Researcher: How does a nanobody grip a surface where helix meets strand, and where charged side chains lie among small nonpolar ones and backbone groups? The target is an ABM domain-containing protein from unclassified Paracoccaceae.

Target sequence: MFATFTDWSMDVPEEGVKTASEIWPEMQAAGALSMRIVKTDDTGARSMTMWPDEETAHRAIHAMRAKGAAKSGGEIIGSAMGTVLAEFD

Starting nanobody: QVQLQESGGGLVQAGGSLRLSCAASGSTYSIDLMGWYRQAPGKEREFVAGILFNGRTDYADSVKGRFTISRDNAKNTVYLQMNSLKPEDTAVYYCAVQREGDYRNIRRSVRNADYWGQGTQVTVSS

Modeller: It has to cover the nonpolar parts while leaving buried polar groups with partners. All structures and binding effects here are model predictions, and experiments might show something different. Numbering runs sequentially along each chain, with no antibody scheme. Replacements are always in the nanobody, and each variant is compared with the parent sequence, the best design so far.

Researcher: What does tryptophan in place of Tyr29, in CDR1, do?

Modeller: Predicted affinity is essentially unchanged, so the parent stays. Tyrosine lies against the target's helical Glu55 and His58. The larger ring also reaches Glu54, with no evident benefit.

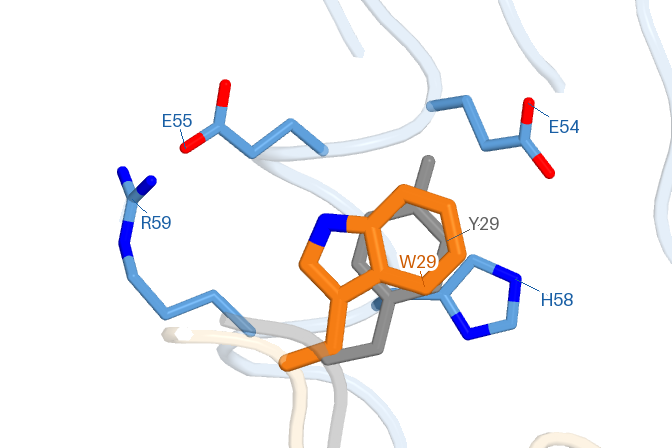
Tryptophan in place of Tyr29 near Glu54, Glu55, His58 and Arg59, with the old side chain gray, the new one orange and target residues blue. Only one of the repeated predictions is pictured each time, with dashes for its possible hydrogen bonds; the text goes by what most predictions agree on, which may be fewer bonds.

Researcher: And that tryptophan together with asparagine in place of neighboring Thr28?

Modeller: The calculation has no real preference, and neither is kept. Threonine only grazes the target's Glu55 and Arg59, whereas asparagine rests against Arg59. Trp29 covers Glu55 and His58, as tyrosine does.

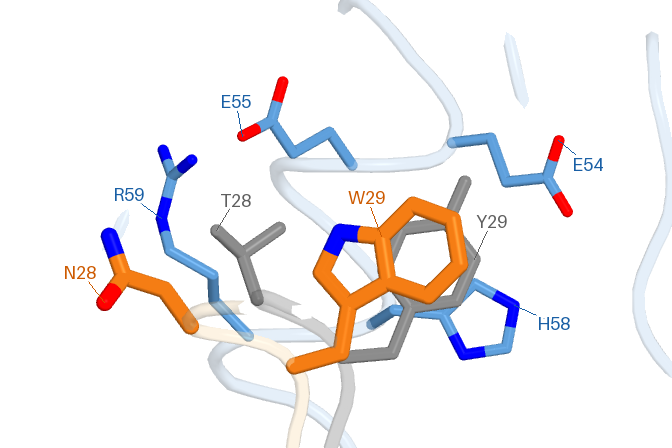
Asparagine at 28 and tryptophan at 29, with target Glu54, Glu55, His58 and Arg59.

Researcher: What about leucine in place of Ile31, also in CDR1?

Modeller: It is disfavored by the calculation, and no reliable pose emerges. Ile31 has no lasting target contact, so the interface doesn't explain this. Its branching near the backbone may help shape the loop.

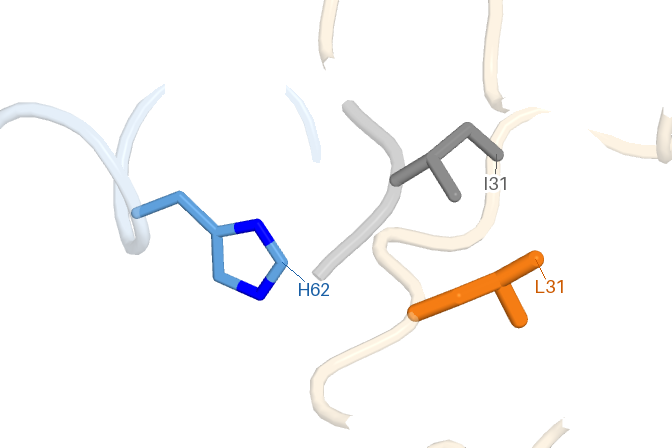
Leucine in place of Ile31, with target His62.

Researcher: Suppose we put phenylalanine in place of Ser30 and glutamine in place of Phe53, in CDR2?

Modeller: Predicted affinity decreases sharply, and the binding position becomes uncertain. Ser30 hydrogen-bonds to the target's His62 and the backbone of His58, while Phe53 covers His62, Ala63 and Ala66. A small polar group turns bulky and a nonpolar ring turns polar, so either could be responsible.

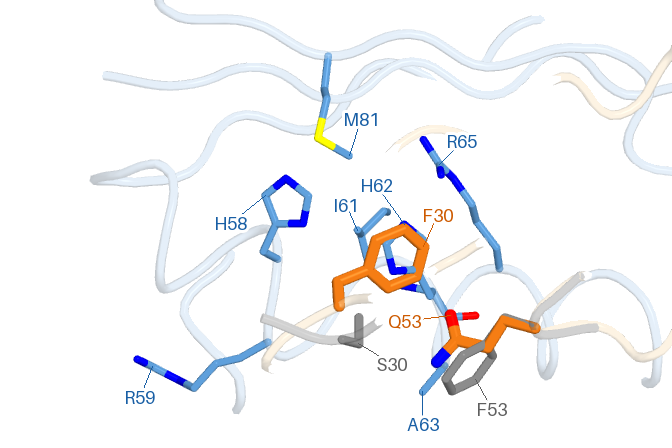
Phenylalanine at 30 and glutamine at 53, overlaid on the earlier pose near target His58, His62 and Ala63.

Researcher: How does leucine in place of Phe53 fare alone?

Modeller: The calculation strongly disfavors it and cannot place the nanobody with confidence. Leucine is still nonpolar, so that property seems insufficient. A flat ring probably fits better over the target's histidine and two alanines, whose tiny side chains allow a close approach to the helix.

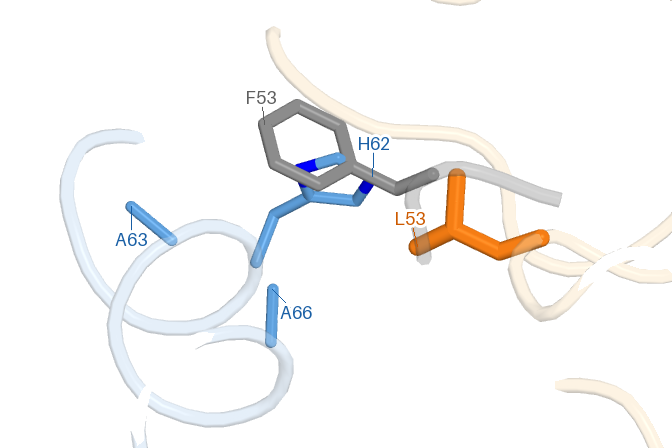
Leucine in place of Phe53, with target His62, Ala63 and Ala66.

Researcher: Then tyrosine in place of Phe53, with tryptophan in place of Tyr103 in CDR3?

Modeller: Predicted affinity falls steeply, leaving no dependable pose. In the parent, Tyr103 lies on the target's strand residues Ile76 and Ser79. An added hydroxyl at 53 or a wider ring at 103 could spoil a close fit, but the pair can't tell us which.

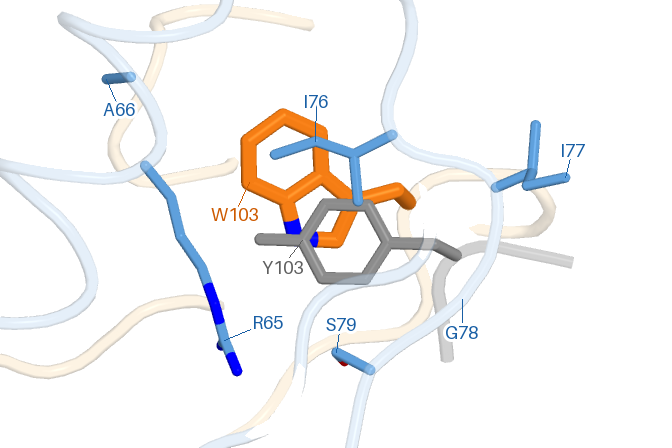
Tryptophan in place of Tyr103, with target Arg65, Ile76 and Ser79.

Researcher: What happens with tyrosine in place of Arg104, in CDR3?

Modeller: Predicted affinity decreases, and the pose is unresolved. Arginine only brushes the target's Ile77 in this parent, so lost contact explains little. A rigid ring may be harder to accommodate than a flexible chain.

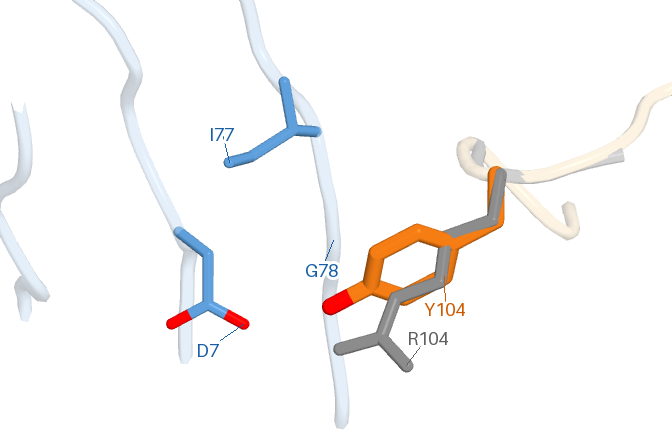
Tyrosine in place of Arg104, with target Asp7, Ile77 and Gly78.

Researcher: What about tryptophan in place of Tyr29 with phenylalanine in place of Arg99, in CDR3?

Modeller: The pair is favored by the calculation and becomes the parent sequence. Trp29 lies against the target's Glu54 and His58 and now hydrogen-bonds to Glu55, while the nanobody's Thr28 settles against Arg59. Position 99 keeps its backbone hydrogen bond to the target's His62. Since tryptophan alone is neutral, the gain seems to need Phe99, alone or in combination, though its contacts don't show why.

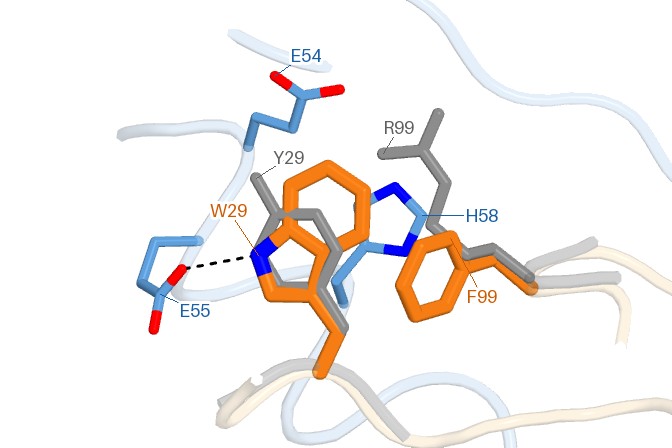
Tryptophan at 29 and phenylalanine at 99, with target Glu54, Glu55 and His58.

Researcher: And glutamine in place of Arg56, in CDR2?

Modeller: Predicted affinity increases, and this replacement is carried forward. Arginine forms a salt bridge with the target's Glu75 and a hydrogen bond to the Ile76 backbone, whereas glutamine hardly reaches either. The nanobody's Arg104 also loses a hydrogen bond to the Ile77 backbone. These losses don't explain a gain, though a salt bridge may barely repay the cost of stripping water from its charges.

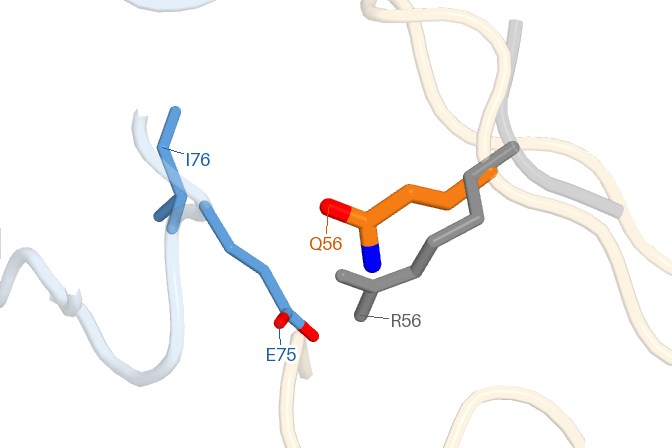
Glutamine in place of Arg56, with target Glu75 and Ile76.

Researcher: Consider glutamine in place of Trp29 and lysine in place of Asn54, in CDR2.

Modeller: Together they are heavily disfavored by the calculation, with no trustworthy pose. The ring covering the target's Glu54 and His58 is gone, and a charge arrives where asparagine touches nonpolar Ala66. Either might be costly.

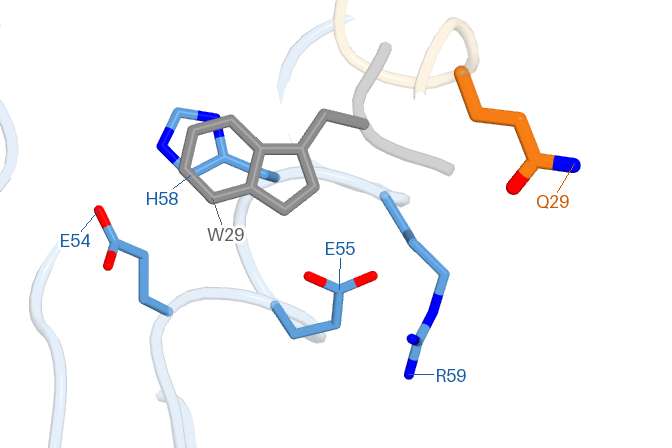
Glutamine in place of Trp29, overlaid on the earlier pose with target Glu54, Glu55, His58 and Arg59.

Researcher: What does tyrosine in place of Asn54 do?

Modeller: The calculation favors it, and it joins the parent sequence. Where asparagine touches only the target's Ala66, tyrosine covers Ala66, Ala69 and Ile76 and hydrogen-bonds to the Ile76 backbone. A nonpolar ring with a polar tip seems well suited to spanning helix and strand. The nanobody's Tyr103 also gains a hydrogen bond to the target's Arg65.

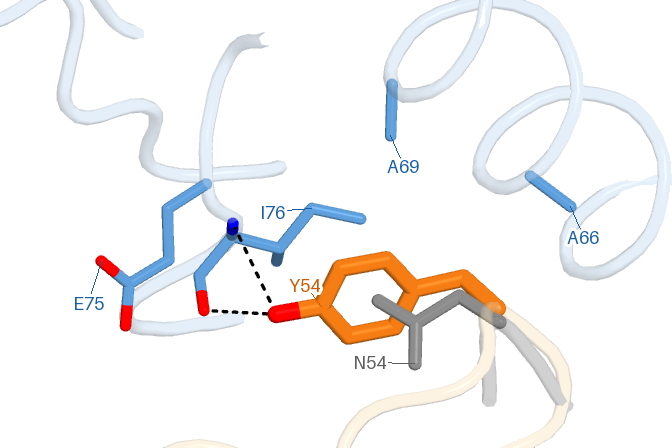
Tyrosine in place of Asn54, with target Ala66, Ala69, Glu75 and Ile76.

Researcher: How about lysine in place of Gln56?

Modeller: Predicted affinity holds about level, so glutamine stays. Lysine restores a salt bridge to the target's Glu75, while the nanobody's Ser30 loses its packing against His62. As with arginine, pairing with this glutamate brings no apparent net advantage.

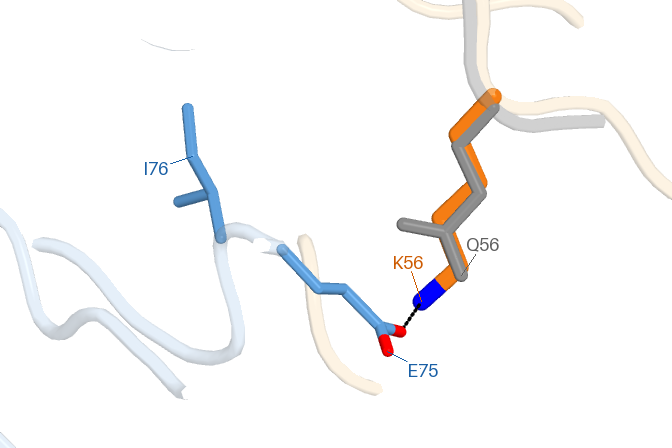
Lysine in place of Gln56, with target Glu75 and Ile76.

Researcher: And glutamine in place of Arg104?

Modeller: It is neither favored nor disfavored, and the parent is retained. In this parent, Arg104 forms a salt bridge with the target's Asp7, lies against Ile77 and hydrogen-bonds to its backbone. Glutamine keeps only a faint touch on Ile77, so those interactions appear dispensable.

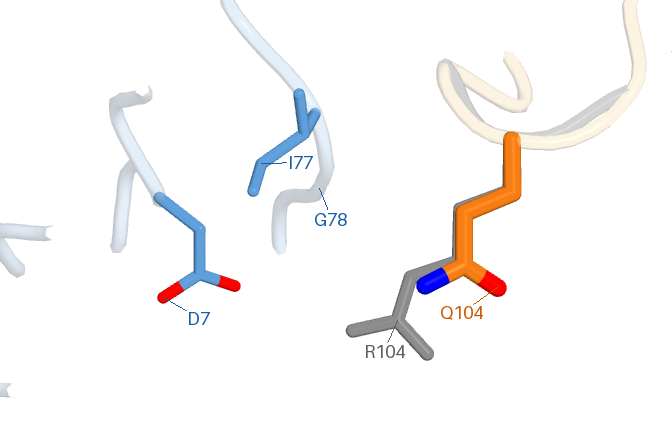
Glutamine in place of Arg104, with target Asp7, Ile77 and Gly78.

Researcher: What of serine in place of Asp32, in CDR1, with histidine in place of Arg104?

Modeller: Predicted affinity decreases greatly, and no clear pose remains. Asp32 sits against the target's His62, and serine is shorter and uncharged. Glutamine's result suggests that losing Arg104's salt bridge is not the cause, but either serine or the histidine ring could be.

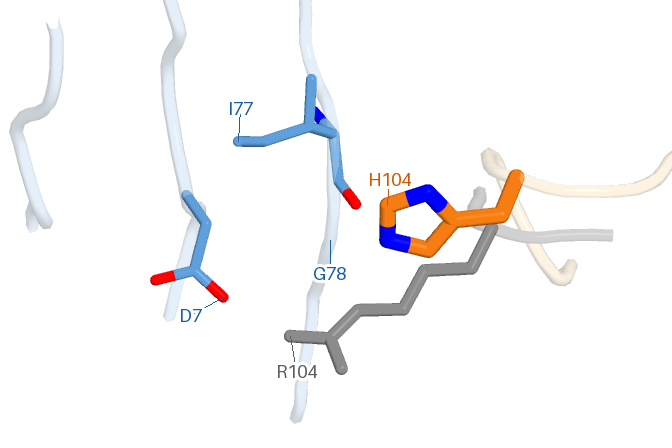
Histidine in place of Arg104, with target Asp7, Ile77 and Gly78.

Researcher: What does tryptophan in place of Tyr103 do by itself?

Modeller: It is strongly disfavored by the calculation, which finds no convincing pose. Tyrosine now lies along the target's Ile76, Ile77, Gly78 and Ser79 and hydrogen-bonds to Arg65. Tryptophan lacks the hydroxyl and may be too broad for that stretch of strand.

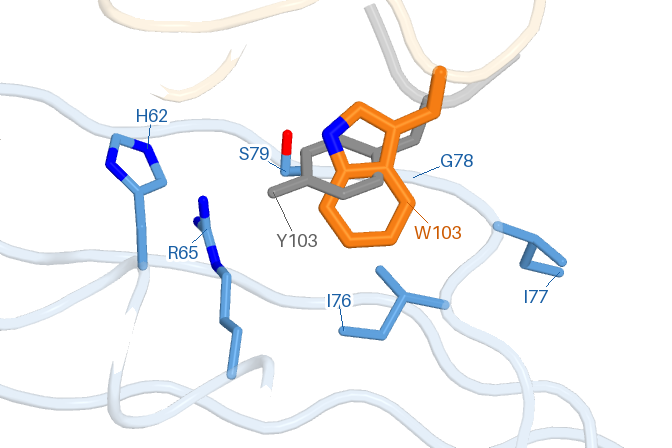
Tryptophan in place of Tyr103, with target Arg65 and Ile76 through Ser79.

Researcher: And glutamate in place of Asp32?

Modeller: There is a large decrease in predicted affinity, and the placement is doubtful. The charge is the same but the chain is a carbon longer, which suggests that aspartate's reach matters, either against the target's His62 or within its own loop.

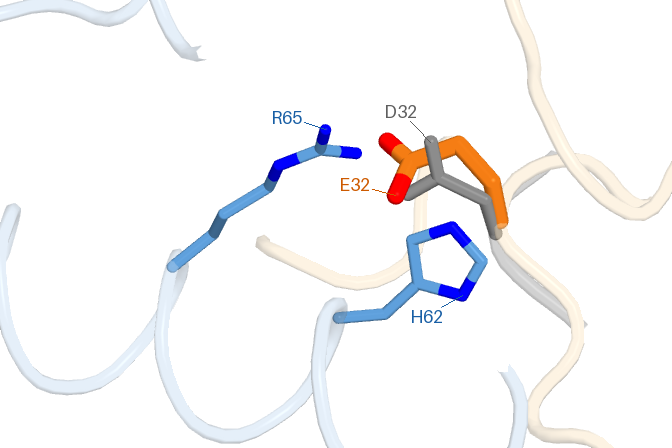
Glutamate in place of Asp32, with target His62 and Arg65.

Researcher: Suppose valine in place of Phe53 comes with leucine in place of Arg104?

Modeller: The calculation disfavors this by a wide margin and gives no firm pose. Valine removes the ring over the target's His62, Ala63 and Ala66, echoing leucine at 53. Leucine at 104 can make neither of arginine's polar bonds to Asp7 and Ile77, and its share is unknown.

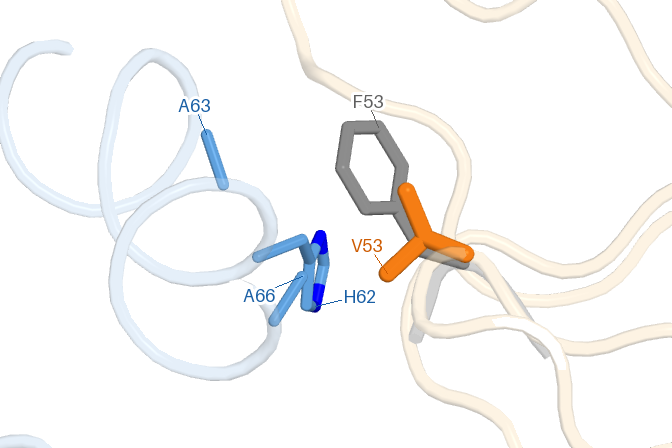
Valine in place of Phe53, with target His62, Ala63 and Ala66.

Researcher: How does arginine in place of Tyr103 fare?

Modeller: Predicted affinity drops markedly, with the pose undetermined. Arginine gives up the ring along the strand and would bring a positive charge near the target's Arg65, tyrosine's hydrogen-bond partner. Taken with tryptophan, this suggests a need for tyrosine's particular shape and polarity.

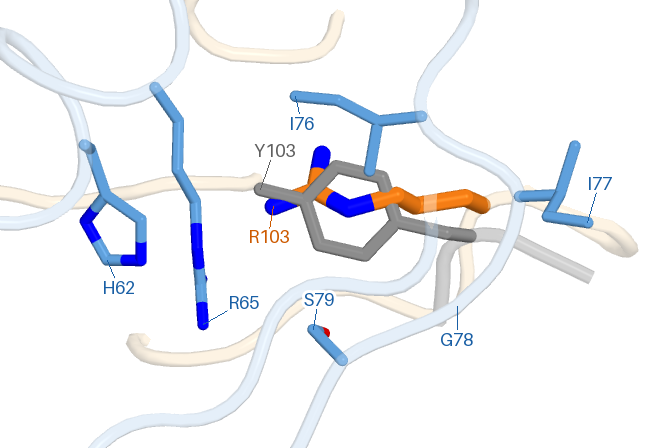
Arginine in place of Tyr103, with target Arg65 and Ile76 through Ser79.

Researcher: And tyrosine in place of Phe99 with threonine in place of Glu100, both in CDR3?

Modeller: This variant is severely disfavored by the calculation, with no credible pose. Glu100 forms a salt bridge with the target's Arg65, hydrogen-bonds to His62 and Ser79, and touches Met81. Short, neutral threonine is unlikely to manage all that. Position 99 bonds through its backbone, which tyrosine shares, but the added hydroxyl can't be ruled out.

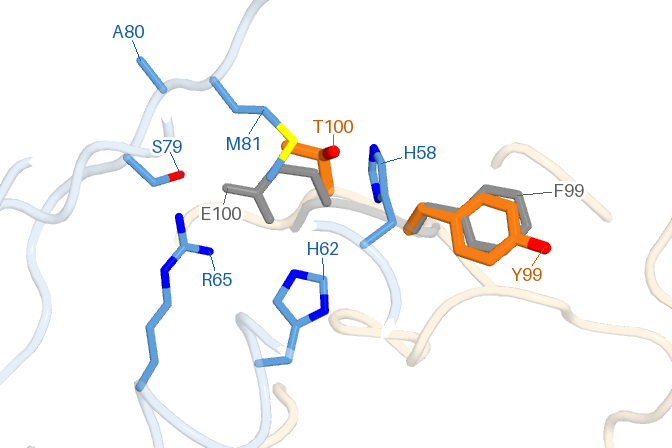
Tyrosine at 99 and threonine at 100, overlaid on the earlier pose with target His62, Arg65, Ser79 and Met81.

Researcher: Which design comes out best overall?

Modeller: The one carrying Trp29, Tyr54, Gln56 and Phe99. Its predicted affinity is far above that of the starting nanobody, and its interface is modelled with confidence.

Final nanobody: QVQLQESGGGLVQAGGSLRLSCAASGSTWSIDLMGWYRQAPGKEREFVAGILFYGQTDYADSVKGRFTISRDNAKNTVYLQMNSLKPEDTAVYYCAVQFEGDYRNIRRSVRNADYWGQGTQVTVSS

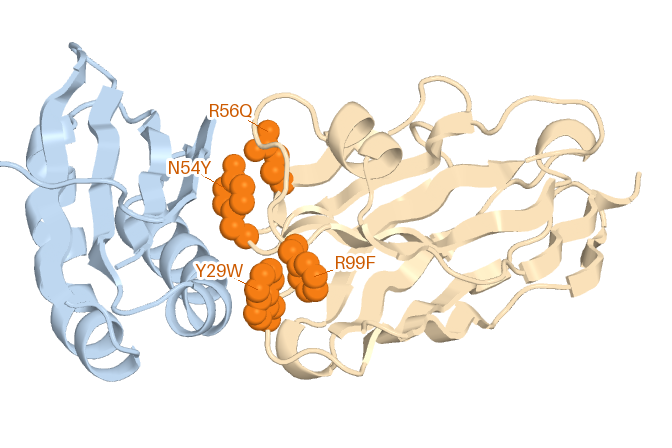
The final complex, with the target pale blue, the nanobody pale orange and side chains that differ from the start as orange spheres.

Researcher: So what does this target want from a binder?

Modeller: The predictions favor surrounding the target's His62 with the nanobody's small polar Ser30, short acidic Asp32, flat Phe53 and Glu100, which also pairs with Arg65. Ser30 and Glu100 are only ever replaced alongside other residues, so their case rests mainly on contacts. Tyrosines at 54 and 103 suit the junction of helix and strand, each offering a ring for packing and a hydrogen bond. Trp29 is favored in company with Phe99, while glutamine serves at 56 and is tolerated at 104.

The calculations argue against aliphatic side chains at 53, leucine at 31, a longer acid at 32, tryptophan or arginine at 103, and tyrosine at 104. They reward a close fit over the helix and adjoining strand, and give little credit for salt bridges to the target's Glu75 or Asp7.